Changing a nanobody against the wing polarity protein stan

The target is a stretch of the arthropod protocadherin-like wing polarity protein stan. Its binding site consists mostly of loops and mixes exposed hydrophobic side chains with glycines and charged residues.

Target sequence: MLSSAWSPLESEYCEVVLDQPCPTNWWGYPVCGPCHCNVDKGYDGDCNKTTGECRCEENHYQPADSDSCYDCDCYLVGSYGGACDPITGQCHCRPGVIGRRCDQCANAFAQVTIMGCESE

Starting nanobody: EVQLVESGGGLVQPGGSLRLSCAASGRTSSLELMGWFRQAPGQEREFVALILLKDGRSDYSDSAKGRFTISRDNAKNTVYLQMNSLKPEDTGVYFCAAFEYDDSDFDYWGQGTQVTVSS

Folding the sequences together gives this model.
């Protein structure tokens, strides 16, 4: 019957053979398999070279019970940068600023500024 | 130490456009965030736009959304503010600001460039 073309000469499973770590988007040296990380879910496409665990894009976080990464979406006026806690998504707020995105003040009459929360 | 130099301000008619530039020099490698604030006479300085230098993510004030666009050119250590559909309310001195990410909270400010929107 008809057989699919295959070739041991492409020896991909022999690339143990690689005297170096797995390339980008592959993991599990020395055998190296693909990460299979779905970029549509916020992963960067690469994974942990030892475990195959997908990693989020920069400034994204992944809740423990989710298969997706979410944008930290830090409010830049109220935050120290764009990074957040990798699990909870909590941005690093300026003094007195609260909220996951650092976009709120506990005092309803205050506003978020680059100096923190200030009354109008 | 970081120095910021703004340019591009001027007089423009309502509905017109201006492009502001802010060039950073000095020890710019520690900068994470840059942007624009403005101040009209007798008023407090207000946020206009901020951009993360690493990935380009930006935030705008409500008055700037839809009309202004902040962008960066990291090779030149420069950020830009493209201002379209300008209104008399946009008149003021526009200051560039730069921020480092660390516990020191050290800030840098430019000298400002005047924007006047008037017939």
């Amino acid at each position: 019957m008809l057989s699919s073309a295959w070739s041991p000469l492409e020896s991909e499973y022999c690339e143990v053979v690689l005297d170096q770590p797995c390339p980008t988007n592959w993991w599990g040296y020395p055998v190296c398999g693909p990460c299979h990380c779905n970029v549509d879910k916020g992963y960067d496409g690469d994974c942990n070279k030892t475990t195959g665990e997908c990693r989020c894009e920069e400034n994204h976080y992944q809740p423990a019970d989710s298969d997706s990464c979410y944008d930290c979406d830090c409010y830049l006026v109220g935050s120290y940068g764009g990074a957040c806690d990798p699990i909870t998504g909590q941005c690093h707020c300026r003094p007195g600023v609260i909220g996951r995105r650092c976009d709120q003040c506990a005092n309803a009459f205050a506003q978020v500024t680059i100096m923190g929360c200030e009354s109008e | 130490e970081v120095q910021l130099v703004e340019s591009g301000g001027g007089l423009v008619q309502p509905g017109g456009s201006l492009r502001l530039s802010c060039a950073a020099s000095g020890r710019t490698s520690s900068l994470e965030l840059m942007g624009w604030f403005r101040q009209a006479p007798g008023q407090e300085r207000e946020f206009v736009a901020l951009i993360l230098l690493k990935d380009g993510r930006s935030d705008y004030s409500d008055s700037a959304k839809g009309r202004f666009t902040i962008s960066r050119d990291n090779a030149k250590n420069t950020v830009y503010l493209q201002m379209n559909s300008l209104k008399p309310e946009d008149t003021g001195v526009y200051f560039c600001a730069a921020f480092e990410y660390d516990d020191s909270d050290f800030d840098y400010w430019g000298q400002g460039t005047q924007v006047t929107v008037s017939s």

Numbering runs sequentially along each chain rather than following an antibody scheme. All structures and binding changes here are computed predictions, not laboratory measurements.

At the start, the binder's L33 (CDR1) and L50, L52 and D59 (CDR2) surround target L76. Binder E32 meets target G81 and G82, while K54 and D55 reach target E58 and N59. Framework F47 touches target V77, and framework F37 and W109 join F99 of CDR3 against target I114. Each variant is made from the running best, initially this design, and compared with it.

L50->V + D105->R is expected to hurt binding badly. Binder L50 lies against target L76 and V77, while D105, in CDR3, grazes target Y80. The variant cannot be placed reliably, so its contacts are unknown. Valine may be too short for the hydrophobic patch, or the charge reversal may be unwelcome. The starting design stays.

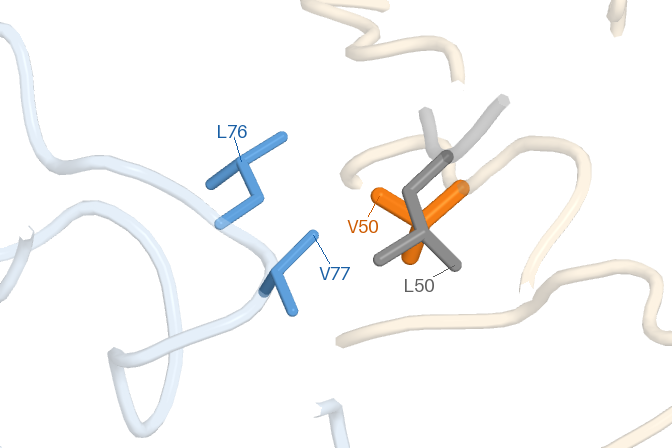
L50->V beside target L76 and V77, with the old side chain gray, the new one orange and target residues blue. Here and below, any dashes link polar atoms that lie close in one sampled model; the text follows the consensus of the predictions, so the two can differ.

With L53->V + Y101->F + D102->L, predicted binding is improved. None of these positions had a steady contact, but in CDR3 the new F101 rests on target Y80 and G81. Losing the hydroxyl may let the ring settle against this aromatic and glycine surface, though the companion changes could also contribute. Binder D105 gains a salt bridge with target R94, and E32 loses its hydrogen bond to the target G82 backbone. This becomes the running best.

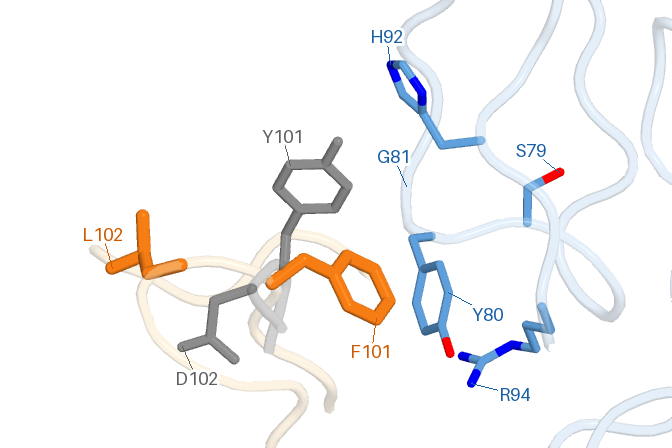
Y101->F + D102->L, with target Y80, G81 and R94.

I51->L + D59->Y, both in CDR2, is predicted to be very damaging and is discarded. Binder I51 only brushes target L76, but D59 contacts target Y75 and L76 and hydrogen-bonds to the latter's backbone. No dependable binding arrangement emerges. A bulky ring may not fit where aspartate does, or the leucine may unsettle the loop.

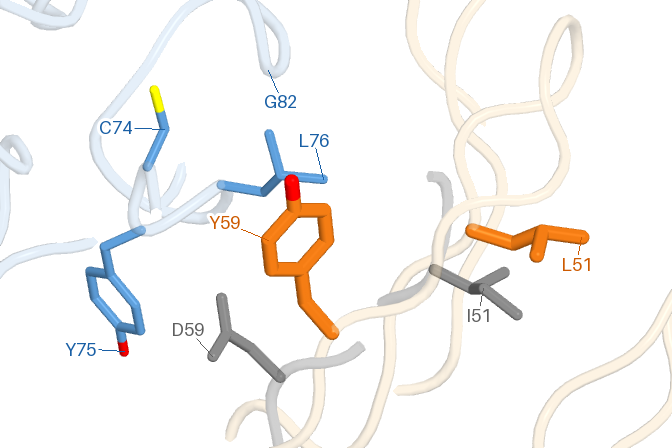
I51->L + D59->Y, with target C74, Y75 and L76.

S58->A + F106->L is predicted to be advantageous and is carried forward. Binder position 58 skims target L76 before and after, and position 106, in CDR3, has no steady contact either way. The salt bridge between binder D105 and target R94 disappears. The contacts do not explain the gain.

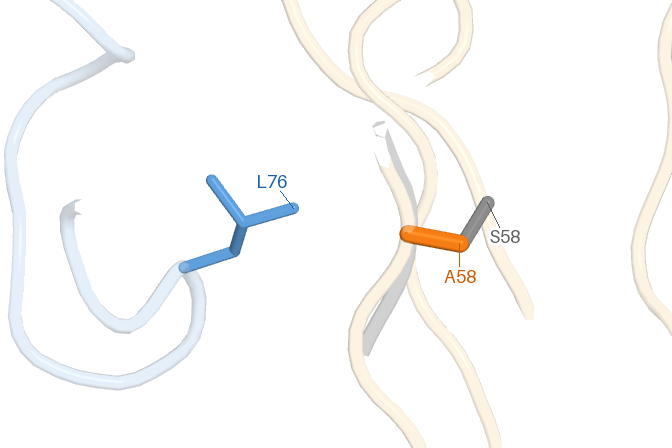
S58->A next to target L76.

For R57->L + D59->L + F99->L, predicted binding is sharply reduced. In the running best, binder R57 of CDR2 leans on target L76, forms a salt bridge with D73 and hydrogen-bonds to the C74 backbone, despite the like charge of nearby target R101. Leucine side chains can make neither these polar links nor that of binder D59, and the ring of F99 at target I114 goes too. These losses plausibly explain why the model finds no convincing pose. The changes are dropped.

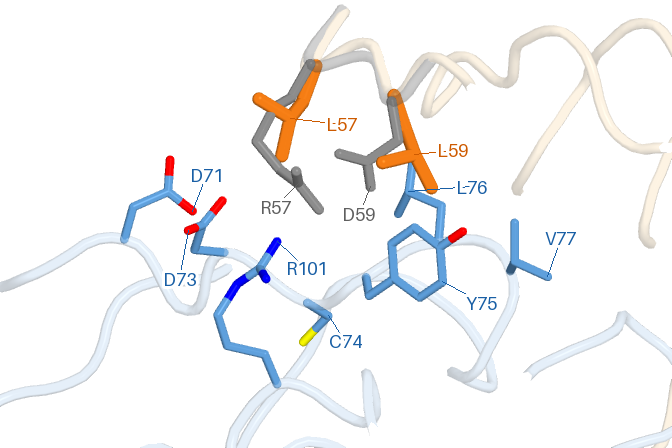
R57->L + D59->L laid onto the earlier design's pose, with target D73, C74, L76 and R101.

L33->F + F99->I is expected to hurt considerably and is set aside. Binder L33 sits on target L76 and F99 on target I114, and the variant's placement is uncertain. Both replacements are hydrophobic, so shape is the likelier problem: a ring may crowd target L76, or isoleucine may stand in poorly for phenylalanine.

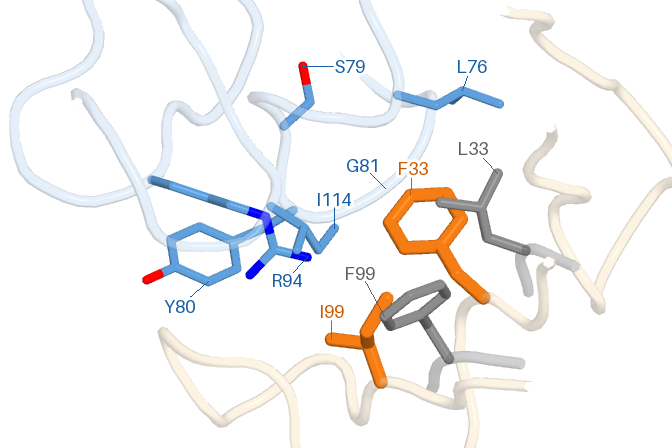
L33->F + F99->I, with target L76, Y80 and I114.

L50->W + L52->Y + D105->Y is predicted to be severely damaging. The two binder leucines flank target L76, also reaching V77 and G82 respectively, and D105 now rests on target Y80. With aromatics at all three positions there is no trustworthy pose, perhaps because large rings overfill the space around target L76. The running best stands.

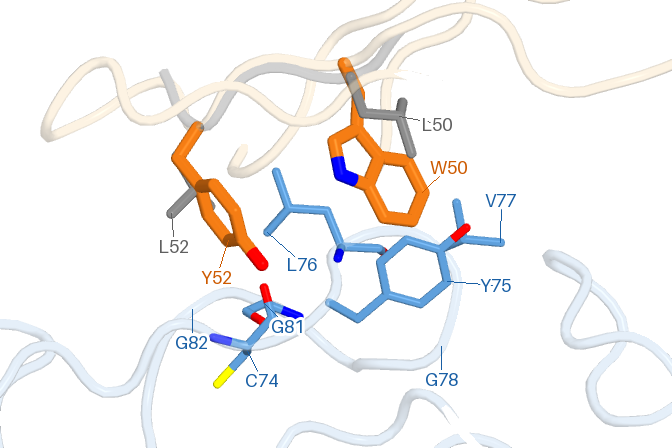
L50->W + L52->Y laid onto the earlier design's pose, with target L76, V77 and G82.

With D55->L + D59->G + F101->L, predicted binding is greatly reduced. Binder D55 has only slight contact with target N59 by now. The other changes remove the side chain at target Y75 and L76 and the ring on target Y80 and G81, either of which might account for the lack of a reliable pose. None is kept.

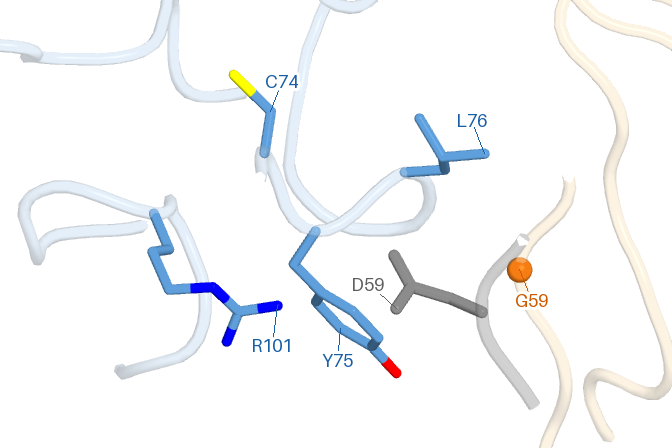
D59->G, with target C74, Y75 and L76.

D55->S + D107->E is expected to help and becomes the running best. Serine gives up the faint contact with target N59, and position 107, in CDR3, has no steady partner before or after. Elsewhere, binder E32 regains target G81 and its hydrogen bond to the G82 backbone, while F99 eases away from target I114. Any benefit therefore seems indirect, perhaps a small reseating of the loops.

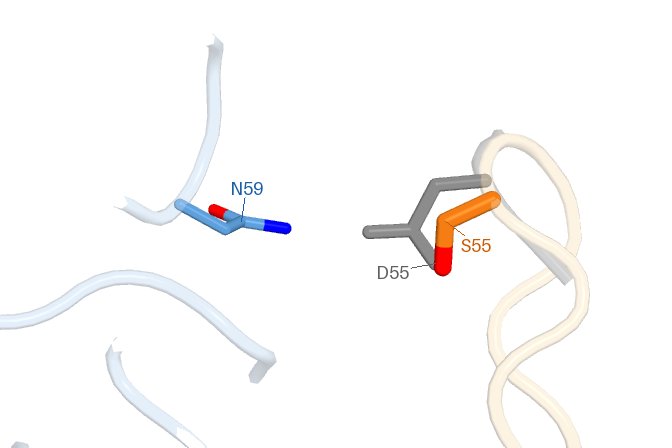
D55->S near target N59.

L33->V + K54->A is predicted to be tolerated, scoring no clear gain, so the running best stays. Valine still touches target L76, while alanine loses lysine's salt bridge with target E58. Binder R57 and D59 loosen against target L76, and F99 returns to target I114. The salt bridge appears dispensable here.

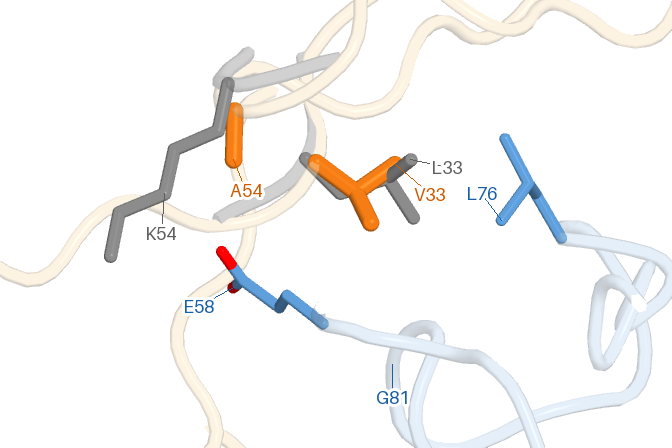
L33->V + K54->A, with target E58, L76 and G81.

L52->P + F99->L + D105->L is expected to hurt a great deal and is not kept. Proline holds target L76 but loses G82, position 99 loses its light touch on target I114, and L105 leaves target Y80. Binder E32 also lets go of target G81 and G82, and R57 packs less against target D73. New links, including a salt bridge from binder R57 to target D71, apparently do not compensate.

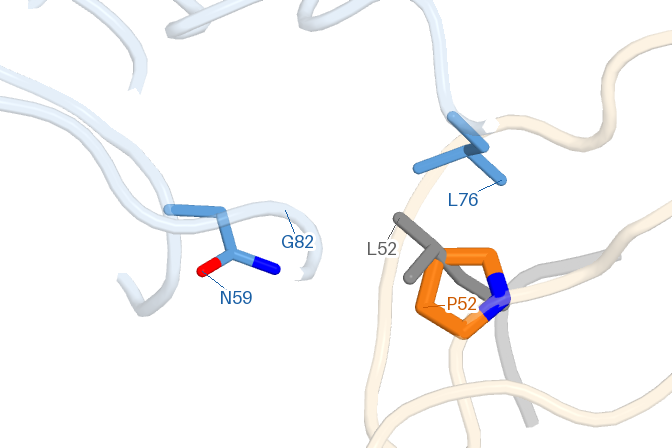
L52->P, with target N59, L76 and G82.

Predicted binding is much reduced by I51->L + D59->Q + F99->L, which is also discarded. Glutamine keeps aspartate's contacts and adds a hydrogen bond to the target C74 backbone. L51 still grazes target L76, and L99 slips off target I114. Binder R57 gains a salt bridge to target D71, but K54 loses its own to target E58, and E32 loses target G81 and G82. A longer side chain at 59 may shift the binder, so a local gain need not help the whole interface.

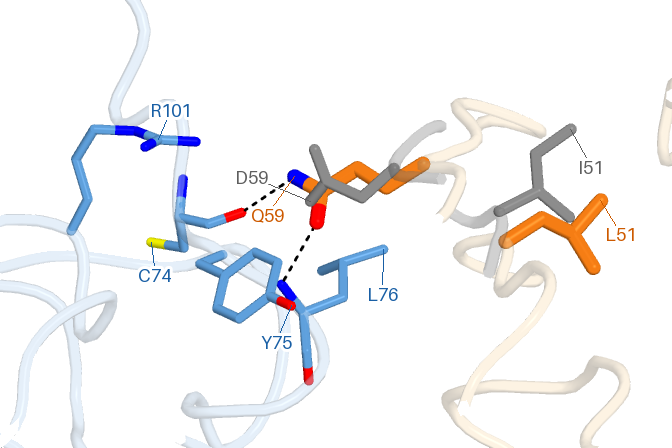
I51->L + D59->Q, with target C74, Y75 and L76.

L50->I + A58->E + F101->P is predicted to be strongly damaging, leaving the running best in place. Isoleucine retains target L76 but not V77, the new glutamate merely brushes target L76, and proline abandons target Y80 and G81. Binder W109 loses target I114, although F99 regains it and L33 reaches target G81. Poorer hydrophobic coverage is a plausible cause.

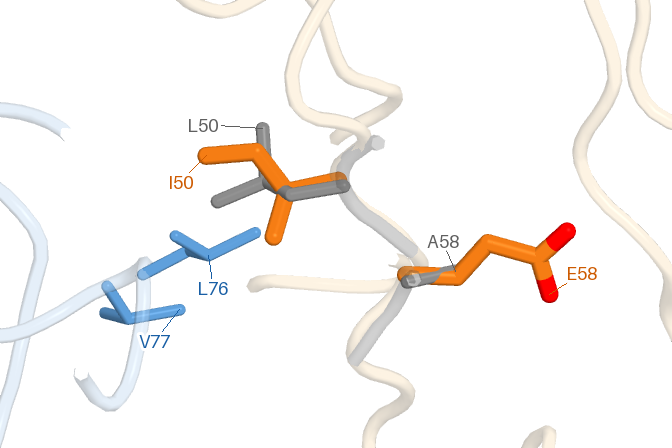
L50->I + A58->E, with target L76 and V77.

For E32->W + D105->W, predicted binding is reduced by a wide margin, and neither change is retained. Both tryptophans reach target Y80, with W32 also on target G81 and W105 on target R94. However, the hydrogen bond to the target G82 backbone goes, binder F101 loses target Y80 and G81, and W109 leaves target I114. The new rings seem to compete with F101 for the same surface.

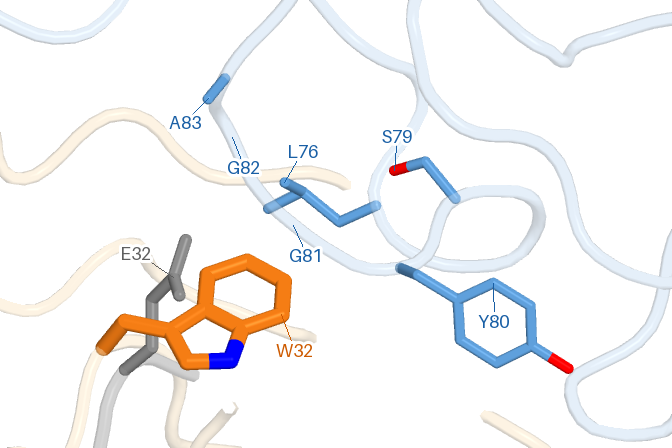
E32->W, with target Y80, G81 and G82.

L52->M + R57->D + D105->F is expected to hurt severely and is dropped. It alters the binder's contacts with target L76, G82 and Y80, and puts a negative charge where arginine paired with target D73. Repulsion there could explain why no credible pose is found, though the other changes may share the blame.

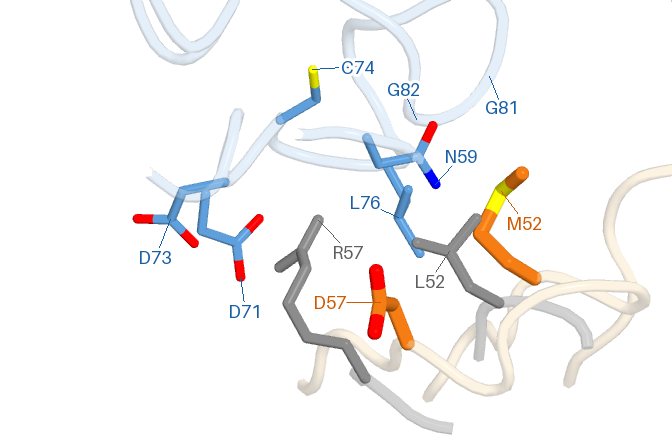
L52->M + R57->D, with target D71, D73, L76 and G82.

With S104->G + D105->P, predicted binding is essentially unchanged, and the running best is retained. Binder position 104, in CDR3, has no steady contact either way, and proline rests on target Y80 as aspartate did. Position 105 therefore does not seem to need its charge.

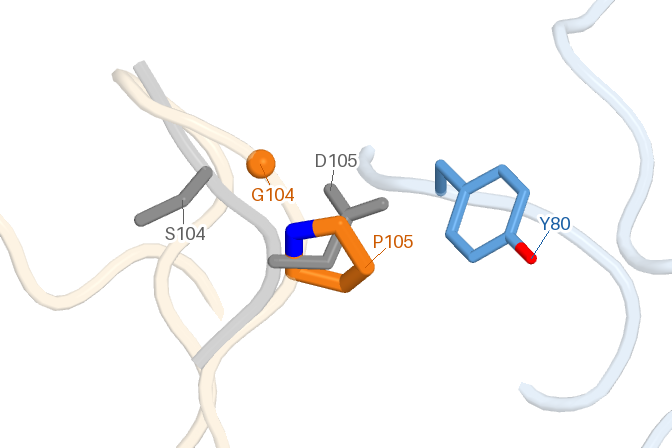
S104->G + D105->P near target Y80.

The overall best carries L53->V + D55->S + S58->A + Y101->F + D102->L + F106->L + D107->E. Its interface is confidently modelled, and its predicted binding is far better than that of the starting design.

Final nanobody: EVQLVESGGGLVQPGGSLRLSCAASGRTSSLELMGWFRQAPGQEREFVALILVKSGRADYSDSAKGRFTISRDNAKNTVYLQMNSLKPEDTGVYFCAAFEFLDSDLEYWGQGTQVTVSS

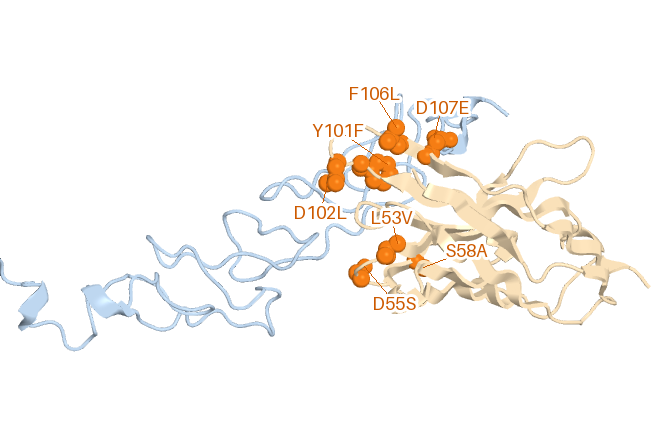
The final complex, with the target pale blue, the binder pale orange and side chains that differ from the start as orange spheres.

Since every variant combines changes, preferences at single positions remain inferences. The predictions favor surrounding target L76 with modest aliphatic side chains: leucine at binder 50 and 52, and leucine or valine at 33. Beside them, they favor R57 for target D73 and the C74 backbone, and the short D59 for the target L76 backbone. The target's Y80 to G82 stretch suits binder F101 and E32, with a compact aspartate or proline at 105. Framework aromatics F37, F47 and W109 cover target V77 and I114, and F99 is best left in place, while the charge of K54 looks optional. The predictions argue against crowding target L76 or Y80 with additional large rings, removing the positive charge facing target D73, or replacing binder D59.